Researcher: The target is V-type ATP synthase subunit F from Planctomycetota: MEGKAAVLGSADFVMPFAALGLDTFPTESDAEQVQENATSILKQKYALVVVAENIARSAQVVFETTQKKATPCVVVVPFTTEPEGIATESLGTMLRMATGINILKN

The starting nanobody is: QVQLQESGGGLVQPGGSLRLSCAASGFTLDYDDEYWVRQAPEKGLEWVSTIESKGGRKYYKDSVKGRFTVSRDNAKNTLYLQMNSLKPEDAAQYYCAKAKRKDGKLKVTADSRGQGTQVTVSS

The two are predicted to dock like this:
Amino acid sequence: MEGKAAVLGSADFVMPFAALGLDTFPTESDAEQVQENATSILKQKYALVVVAENIARSAQVVFETTQKKATPCVVVVPFTTEPEGIATESLGTMLRMATGINILKN
Amino acid sequence: QVQLQESGGGLVQPGGSLRLSCAASGFTLDYDDEYWVRQAPEKGLEWVSTIESKGGRKYYKDSVKGRFTVSRDNAKNTLYLQMNSLKPEDAAQYYCAKAKRKDGKLKVTADSRGQGTQVTVSS
């Protein structure tokens, strides 16, 4: 899988990924705002979109229009309100492996 | 266009404290979020803390919550990280970064980080 990845979720969910240089779309949980951000994501043509579980239903309305296309691949990830370094680290590893994104410049 | 300069690192004993500063210079018109990240030898970049410019909401990695405090002095355009009860696991090169939200997107670019400041924790 080649191309850009986007992360859609609450500010708490996306902050670790934004800090690492991934494209993130922080959103409030109301359906209108979630769907507005999801539409913007589609226009920007990502290969992979990671969506926090708590907003996935609202986002699905927008992303279901791409179910039969090769891109974007949409992945829903469990999320808690308590930050967990292990969960964030695991997701970051998966995104690196799936997209080839180099999250650090040494 | 923004140049960032981290300072305030040094050698400290376990349980000690340091205050890091991140001064911004150059032309800076539009920020939404400011970040602290760190990198230890043989490890990848790790998010530490964020402060939102609007509303001043603060976010912390779980392992530093209660020990670190992020803050901002808008008049000086300076970001701070107060680090208390330091542990050997906190030893790393610390970087700050700034980002703006545009068309719903929030992204920190690697080019916006400074050279960093070293924090060493040893007895």

Modeller: All structures and outcomes here come from computation, not from experiment.

Researcher: Numbering each chain sequentially, the first trial swaps the binder's tyrosine 59 to threonine, leucine 106 to asparagine and valine 108 to isoleucine. What happens?

Modeller: Tyr59, in CDR2, lies against target Asp12 and Met15. In CDR3, Leu106 touches target Pro26 and pairs backbones with Thr24, while Val108 touches target Ala18 and Ala19 and pairs backbones with Ala18. Predicted binding is far weaker, with no reliable pose. Lost nonpolar contact may contribute, but the swaps cannot be separated.

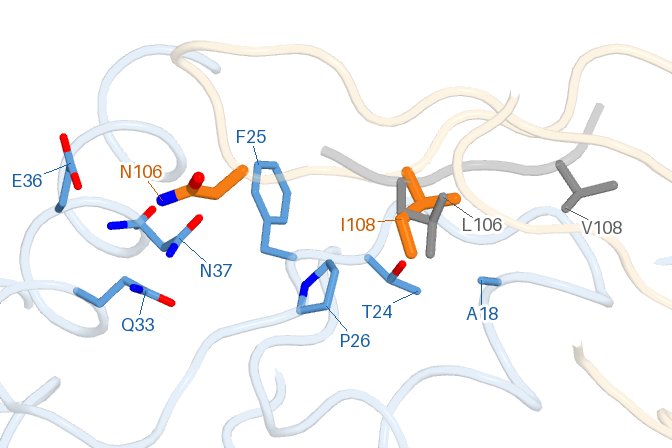
Leucine 106 to asparagine and valine 108 to isoleucine, overlaid on the earlier pose near target Ala18 and Pro26, with old side chains gray, new ones orange and target residues blue. Here and below, any dashes link polar atoms that lie close in one sampled model; the discussion ignores those that don't recur across predictions.

Researcher: What about glycine 104 to isoleucine?

Modeller: This CDR3 glycine only grazes target Thr24, Phe25, Pro26 and Asn37. The variant ranks lower and cannot be placed with confidence. A branched side chain may restrict the loop's shape.

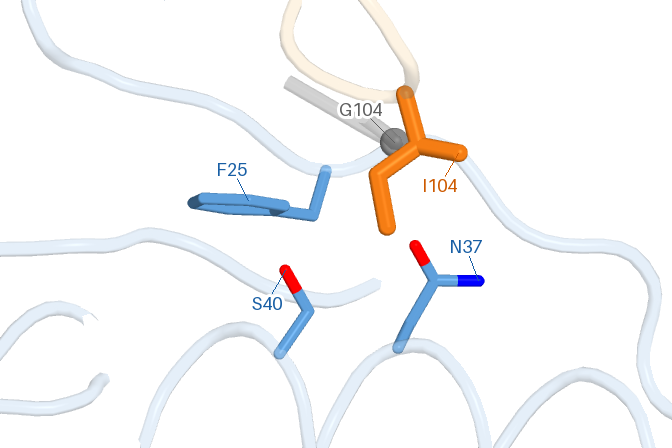
Glycine 104 to isoleucine, beside target Phe25, Asn37 and Ser40.

Researcher: And arginine 101 to tyrosine?

Modeller: Arg101, in CDR3, rests on target Pro26. Computed binding goes down sharply, and no dependable pose emerges. That modest contact does not explain so large a drop.

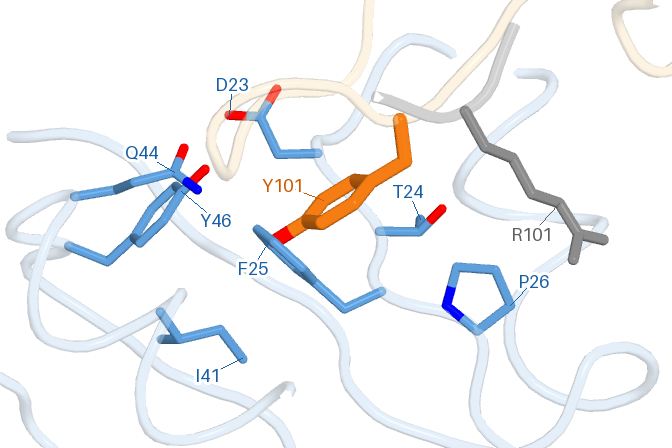
Arginine 101 to tyrosine, overlaid on the earlier pose near target Phe25 and Pro26.

Researcher: Suppose we combine tyrosine 35 to histidine, threonine 50 to isoleucine and aspartate 103 to serine.

Modeller: Tyr35, in CDR1, covers the target's helical Met15, Ala18 and Ala19. Thr50, in CDR2, also meets Met15, and Asp103, in CDR3, makes a backbone hydrogen bond to target Ser40. The combination is predicted to be very harmful, leaving the pose uncertain. Disturbed packing around Met15 is one possible cause.

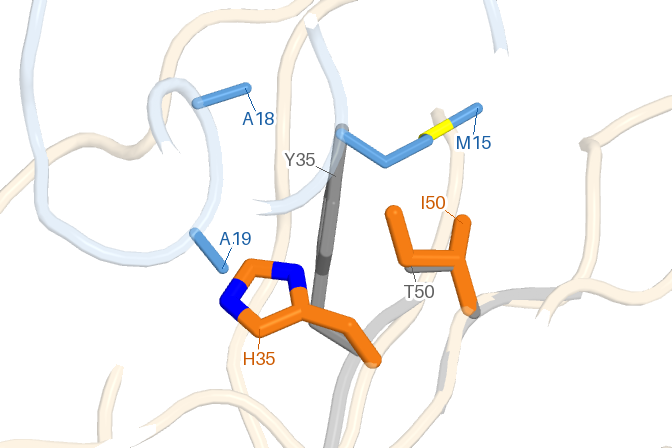
Tyrosine 35 to histidine and threonine 50 to isoleucine, overlaid on the earlier pose near target Met15, Ala18 and Ala19.

Researcher: How does arginine 101 to tyrosine fare alongside lysine 105 to proline and leucine 106 to isoleucine?

Modeller: Arg101 and Leu106 share target Pro26. Lys105 touches target Phe25 and forms a salt bridge with Asp23, but sits near the target's like-charged Lys4. The ranking is about unchanged, so the starting design remains the parent sequence. Tyr101 has no lasting contact, Pro105 touches Asp23 and Phe25 without the bridge or the repulsion, and Ile106 keeps leucine's contacts. One or both added swaps apparently offset the tyrosine.

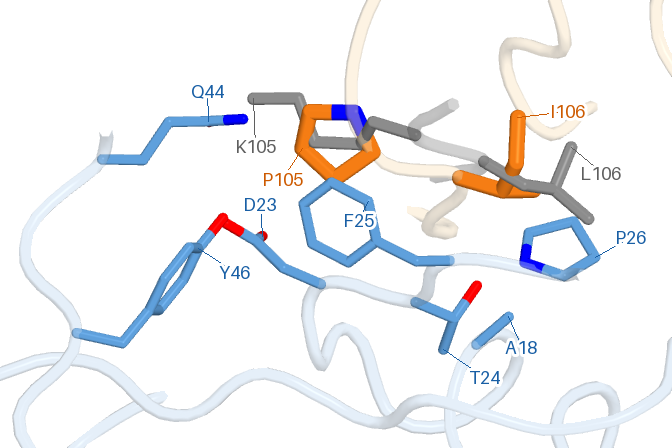
Lysine 105 to proline and leucine 106 to isoleucine, along target Asp23 to Pro26.

Researcher: What does threonine 50 to isoleucine do alone?

Modeller: Thr50 sits against target Met15. This variant ranks far lower, with no trustworthy pose. The site may lack room for a larger side chain, or may favor threonine's hydroxyl.

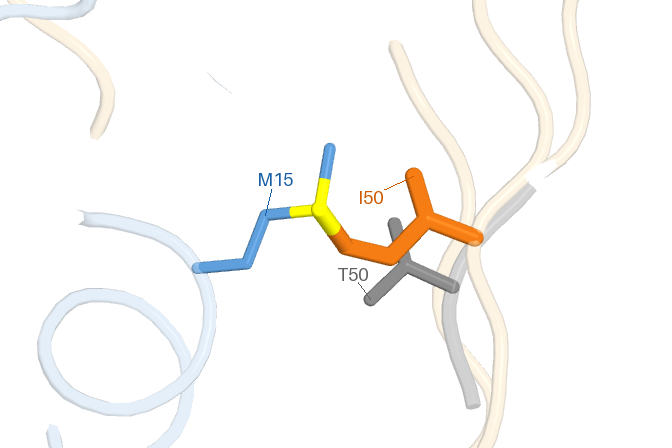
Threonine 50 to isoleucine, beside target Met15.

Researcher: And aspartate 103 to isoleucine?

Modeller: Asp103 has the backbone hydrogen bond to target Ser40. Predicted binding is weaker, and the placement is unclear. Aspartate often suits turns better than isoleucine does, so loop shape may be responsible.

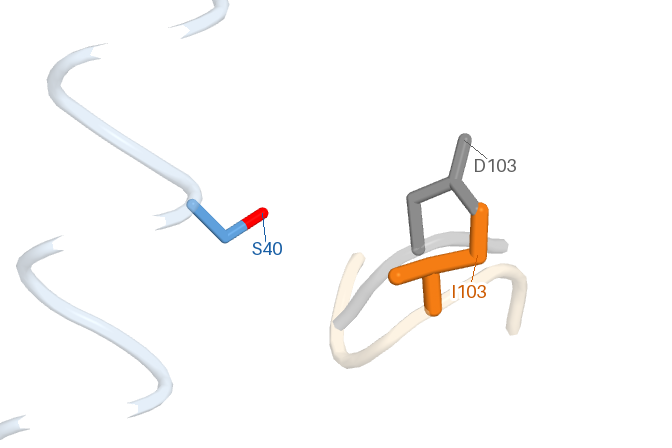
Aspartate 103 to isoleucine, near target Ser40.

Researcher: What about leucine 106 to isoleucine by itself?

Modeller: Leu106 hydrogen-bonds through its backbone to target Thr24 and leans on Pro26. The swap is predicted to be helpful, and this variant becomes the parent sequence. Ile106 makes the same contacts, so they do not explain the gain. Isoleucine's preference for extended backbones might play a part.

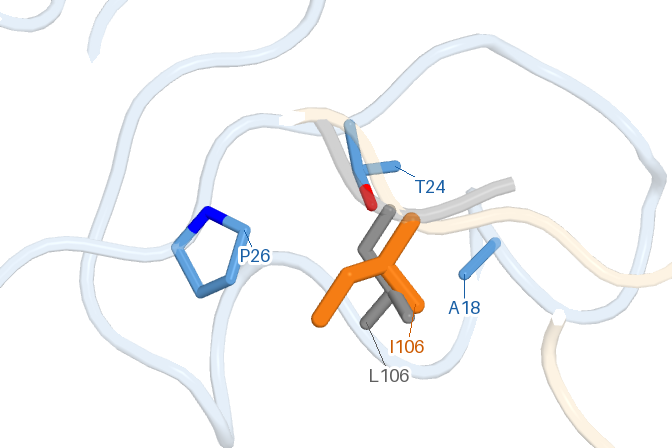
Leucine 106 to isoleucine, with target Ala18, Thr24 and Pro26.

Researcher: On that parent sequence, how does tyrosine 59 to phenylalanine do?

Modeller: Tyr59 contacts target Asp12 and Met15. The swap is predicted to be harmless, though it is not carried forward. Phe59 keeps both contacts, suggesting that the hydroxyl adds little.

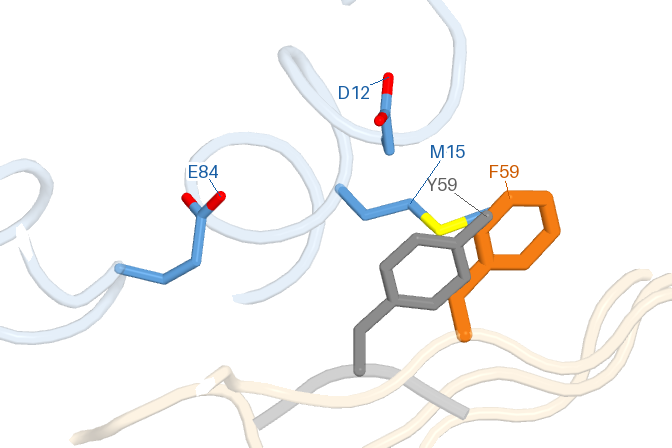
Tyrosine 59 to phenylalanine, with target Asp12, Met15 and Glu84.

Researcher: Take isoleucine 106 to leucine, valine 108 to leucine and alanine 110 to aspartate together.

Modeller: Ile106 meets target Thr24 and Pro26, Val108 meets target Ala18 and Ala19, and Ala110, also in CDR3, has no persistent contact. Computed binding goes up, and all three swaps enter the parent sequence.

Leu106 keeps its strand contacts and also reaches target Met15 and Ala18. Leu108 gives up valine's contacts, including the backbone bond, for target Gly21 and Ile103, while Asp110 makes no steady contact. Elsewhere, binder Tyr59 gains target Ala11, and binder Lys107 trades packing against target Gly21 and Leu22 for a hydrogen bond to Gly21's backbone. Broader nonpolar contact may help, but no single swap can take the credit.

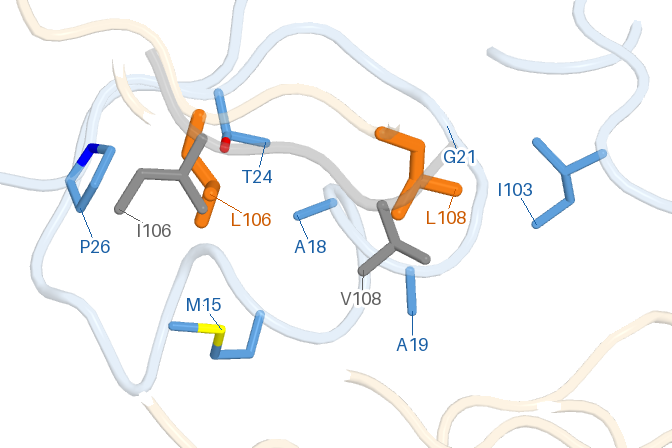
Isoleucine 106 to leucine and valine 108 to leucine, with target Met15, Ala18, Gly21, Pro26 and Ile103.

Researcher: What follows from lysine 105 to alanine, leucine 106 to tyrosine and lysine 107 to arginine?

Modeller: Both lysines form salt bridges with target Asp23, and Lys105 also hydrogen-bonds to target Gln44. Leu106 lies among target Met15, Ala18 and Pro26. Predicted binding is much weaker, without a settled pose. Tyrosine may be too bulky, or the charge pairing may suffer.

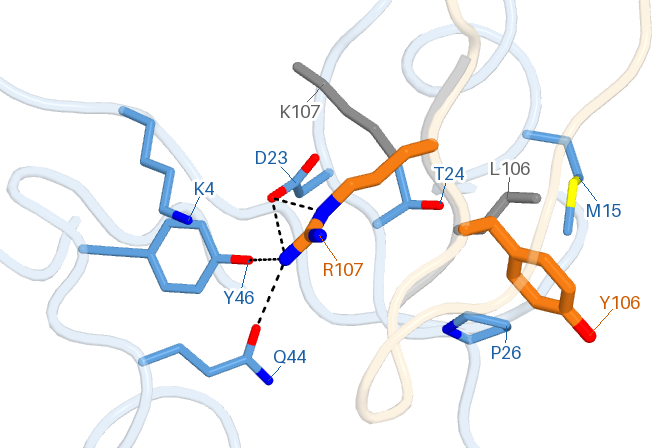
Leucine 106 to tyrosine and lysine 107 to arginine, near target Met15, Asp23 and Pro26.

Researcher: And threonine 50 to leucine?

Modeller: Thr50 still adjoins target Met15. The design ranks far lower. Leu50 reaches Met15 too, but the pose shifts: binder Leu108 gains target Ala18, while binder Tyr35 loses Met15, Ala18 and Ala19. Together with the isoleucine result, this suggests that extra bulk here crowds the helix.

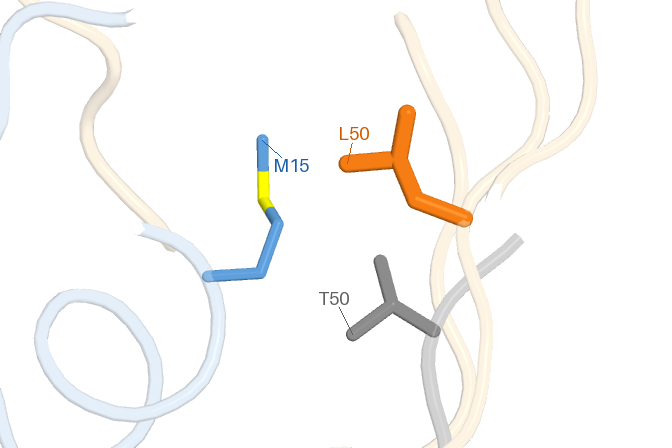
Threonine 50 to leucine, beside target Met15.

Researcher: How about tyrosine 35 to phenylalanine, lysine 107 to proline and serine 112 to threonine?

Modeller: Tyr35 covers the target helix, Lys107 holds target Gly21 and Asp23, and Ser112, in CDR3, has no regular partner. Computed binding goes down steeply, and the pose is unresolved. Proline removes a positive charge and constrains the backbone, making it a plausible but unproven cause.

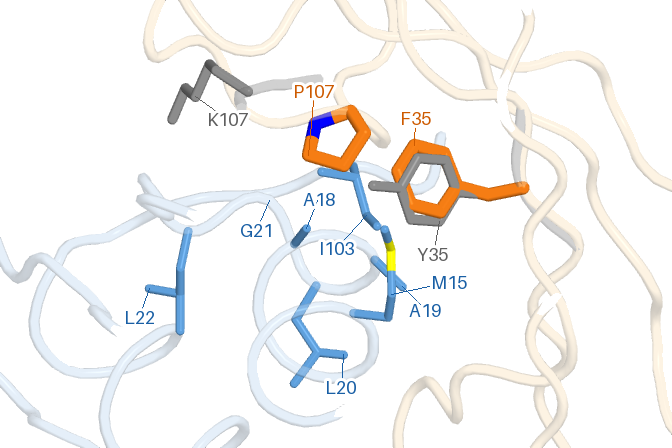
Lysine 107 to proline and tyrosine 35 to phenylalanine, overlaid on the earlier pose near target Met15, Ala19 and Gly21.

Researcher: What of tyrosine 59 to histidine, leucine 106 to glycine and serine 112 to alanine?

Modeller: Tyr59 touches target Ala11, Asp12 and Met15, Leu106 touches target Met15, Ala18 and Pro26, and Ser112 lacks stable contact. The set is predicted to be very harmful, with no convincing placement. Glycine strips away a nonpolar side chain and may loosen the loop, though the other swaps could contribute.

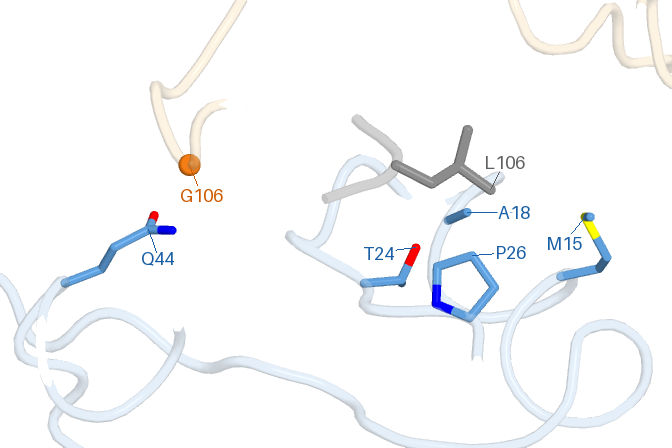
Leucine 106 to glycine, overlaid on the earlier pose near target Met15, Ala18 and Pro26.

Researcher: And lysine 107 to serine?

Modeller: Lys107 pairs with target Asp23 and hydrogen-bonds to the backbone of target Gly21. Predicted binding is far weaker, and no clear pose appears. Short, neutral serine probably cannot replace either interaction.

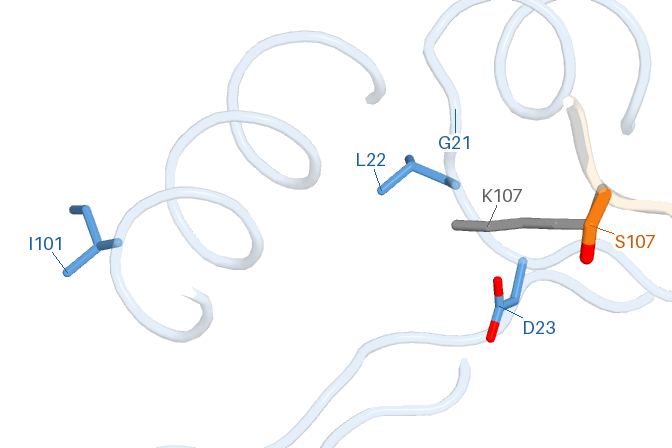
Lysine 107 to serine, with target Gly21, Leu22 and Asp23.

Researcher: What does leucine 106 to valine do?

Modeller: Leu106 spans target Met15, Ala18 and Pro26 while bonding to Thr24. Computed binding holds about level, and the parent sequence keeps leucine. Val106 retains only Thr24 and Pro26. Binder Leu108 gains target Ala18, binder Tyr35 loses target Ala19, and framework Leu45 loses target Leu20 and Ile103. The backbone pairing may matter more than the exact aliphatic side chain.

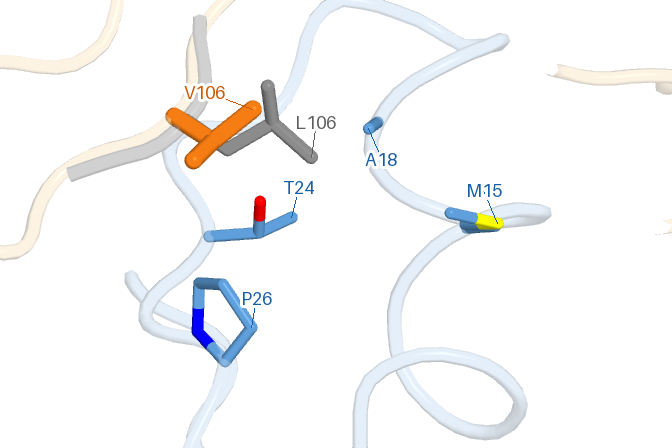
Leucine 106 to valine, with target Met15, Ala18, Thr24 and Pro26.

Researcher: How does tyrosine 35 to phenylalanine fare alone?

Modeller: Tyr35 lies over target Met15, Ala18 and Ala19. The variant ranks higher and becomes the parent sequence. Phe35 touches the same residues, so the gain may come from removing a hydroxyl from a nonpolar patch. This also suggests that the swap did not cause the drop seen alongside Pro107 and Thr112.

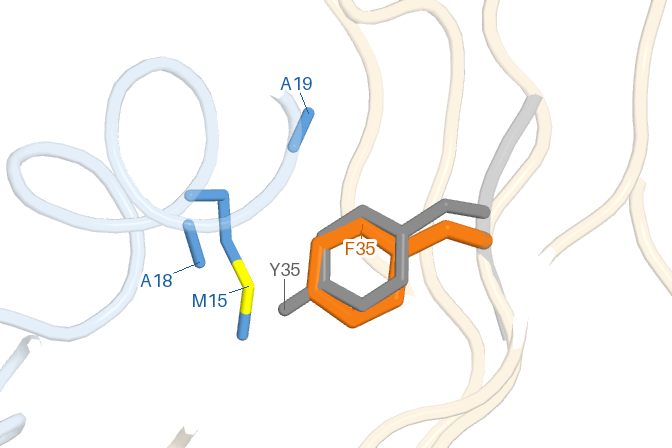
Tyrosine 35 to phenylalanine, against target Met15, Ala18 and Ala19.

Researcher: And glycine 104 to asparagine?

Modeller: Gly104 lightly brushes target Thr24, Phe25, Pro26 and Asn37. The ranking hardly moves, so glycine stays. Asn104 settles against Asn37 without evident benefit. Asparagine adopts glycine-like backbone shapes more readily than isoleucine does, which may explain why it is tolerated.

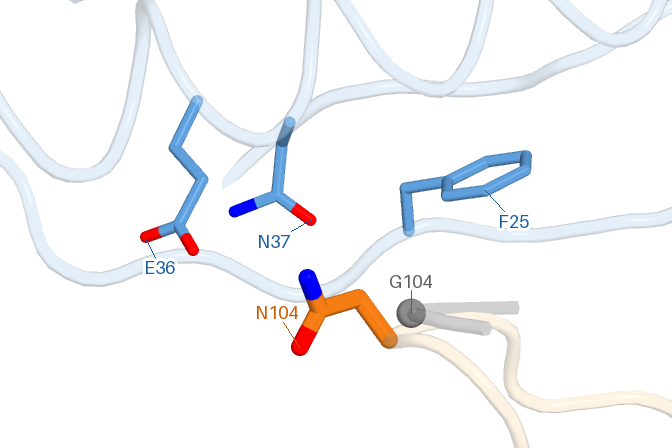
Glycine 104 to asparagine, near target Phe25, Glu36 and Asn37.

Researcher: Which design ranks highest overall?

Modeller: It is this sequence: QVQLQESGGGLVQPGGSLRLSCAASGFTLDYDDEFWVRQAPEKGLEWVSTIESKGGRKYYKDSVKGRFTVSRDNAKNTLYLQMNSLKPEDAAQYYCAKAKRKDGKLKLTDDSRGQGTQVTVSS

It differs from the start by tyrosine 35 to phenylalanine, valine 108 to leucine and alanine 110 to aspartate. Its predicted binding is far stronger, and its interface is modelled with confidence.

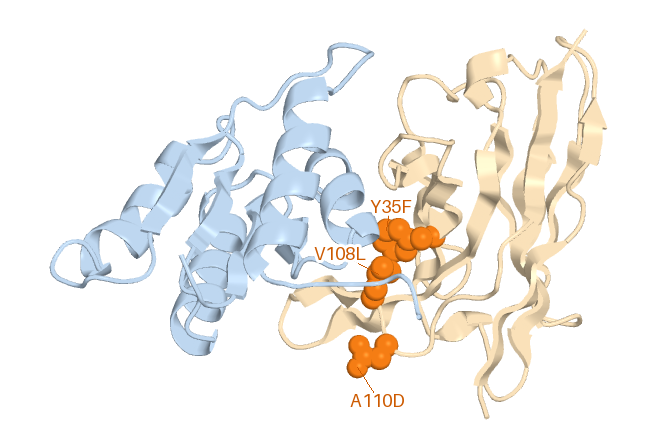
The final complex, with the target pale blue, the binder pale orange and side chains that differ from the start as orange spheres.

Researcher: What does this target want from a binder?

Modeller: The predictions favor nonpolar cover for the target helix around Met15, Ala18 and Ala19. That means phenylalanine at binder position 35, small threonine at 50 and tyrosine or phenylalanine at 59, alongside framework Val37, Leu45 and Trp47.

Along the target's strand, they favor leucine, isoleucine or valine at binder position 106, pairing backbones with target Thr24, and lysine at 107 to meet target Asp23 and Gly21. Binder Leu108 extends the contact to target Ile103, although it and Asp110 are supported only as part of a combination.

They disfavor larger aliphatic residues at binder position 50, isoleucine at 103 or 104, serine at 107, and tyrosine at 101 on its own. Asparagine, tyrosine and glycine at 106 also warrant caution, though each appears only with other swaps.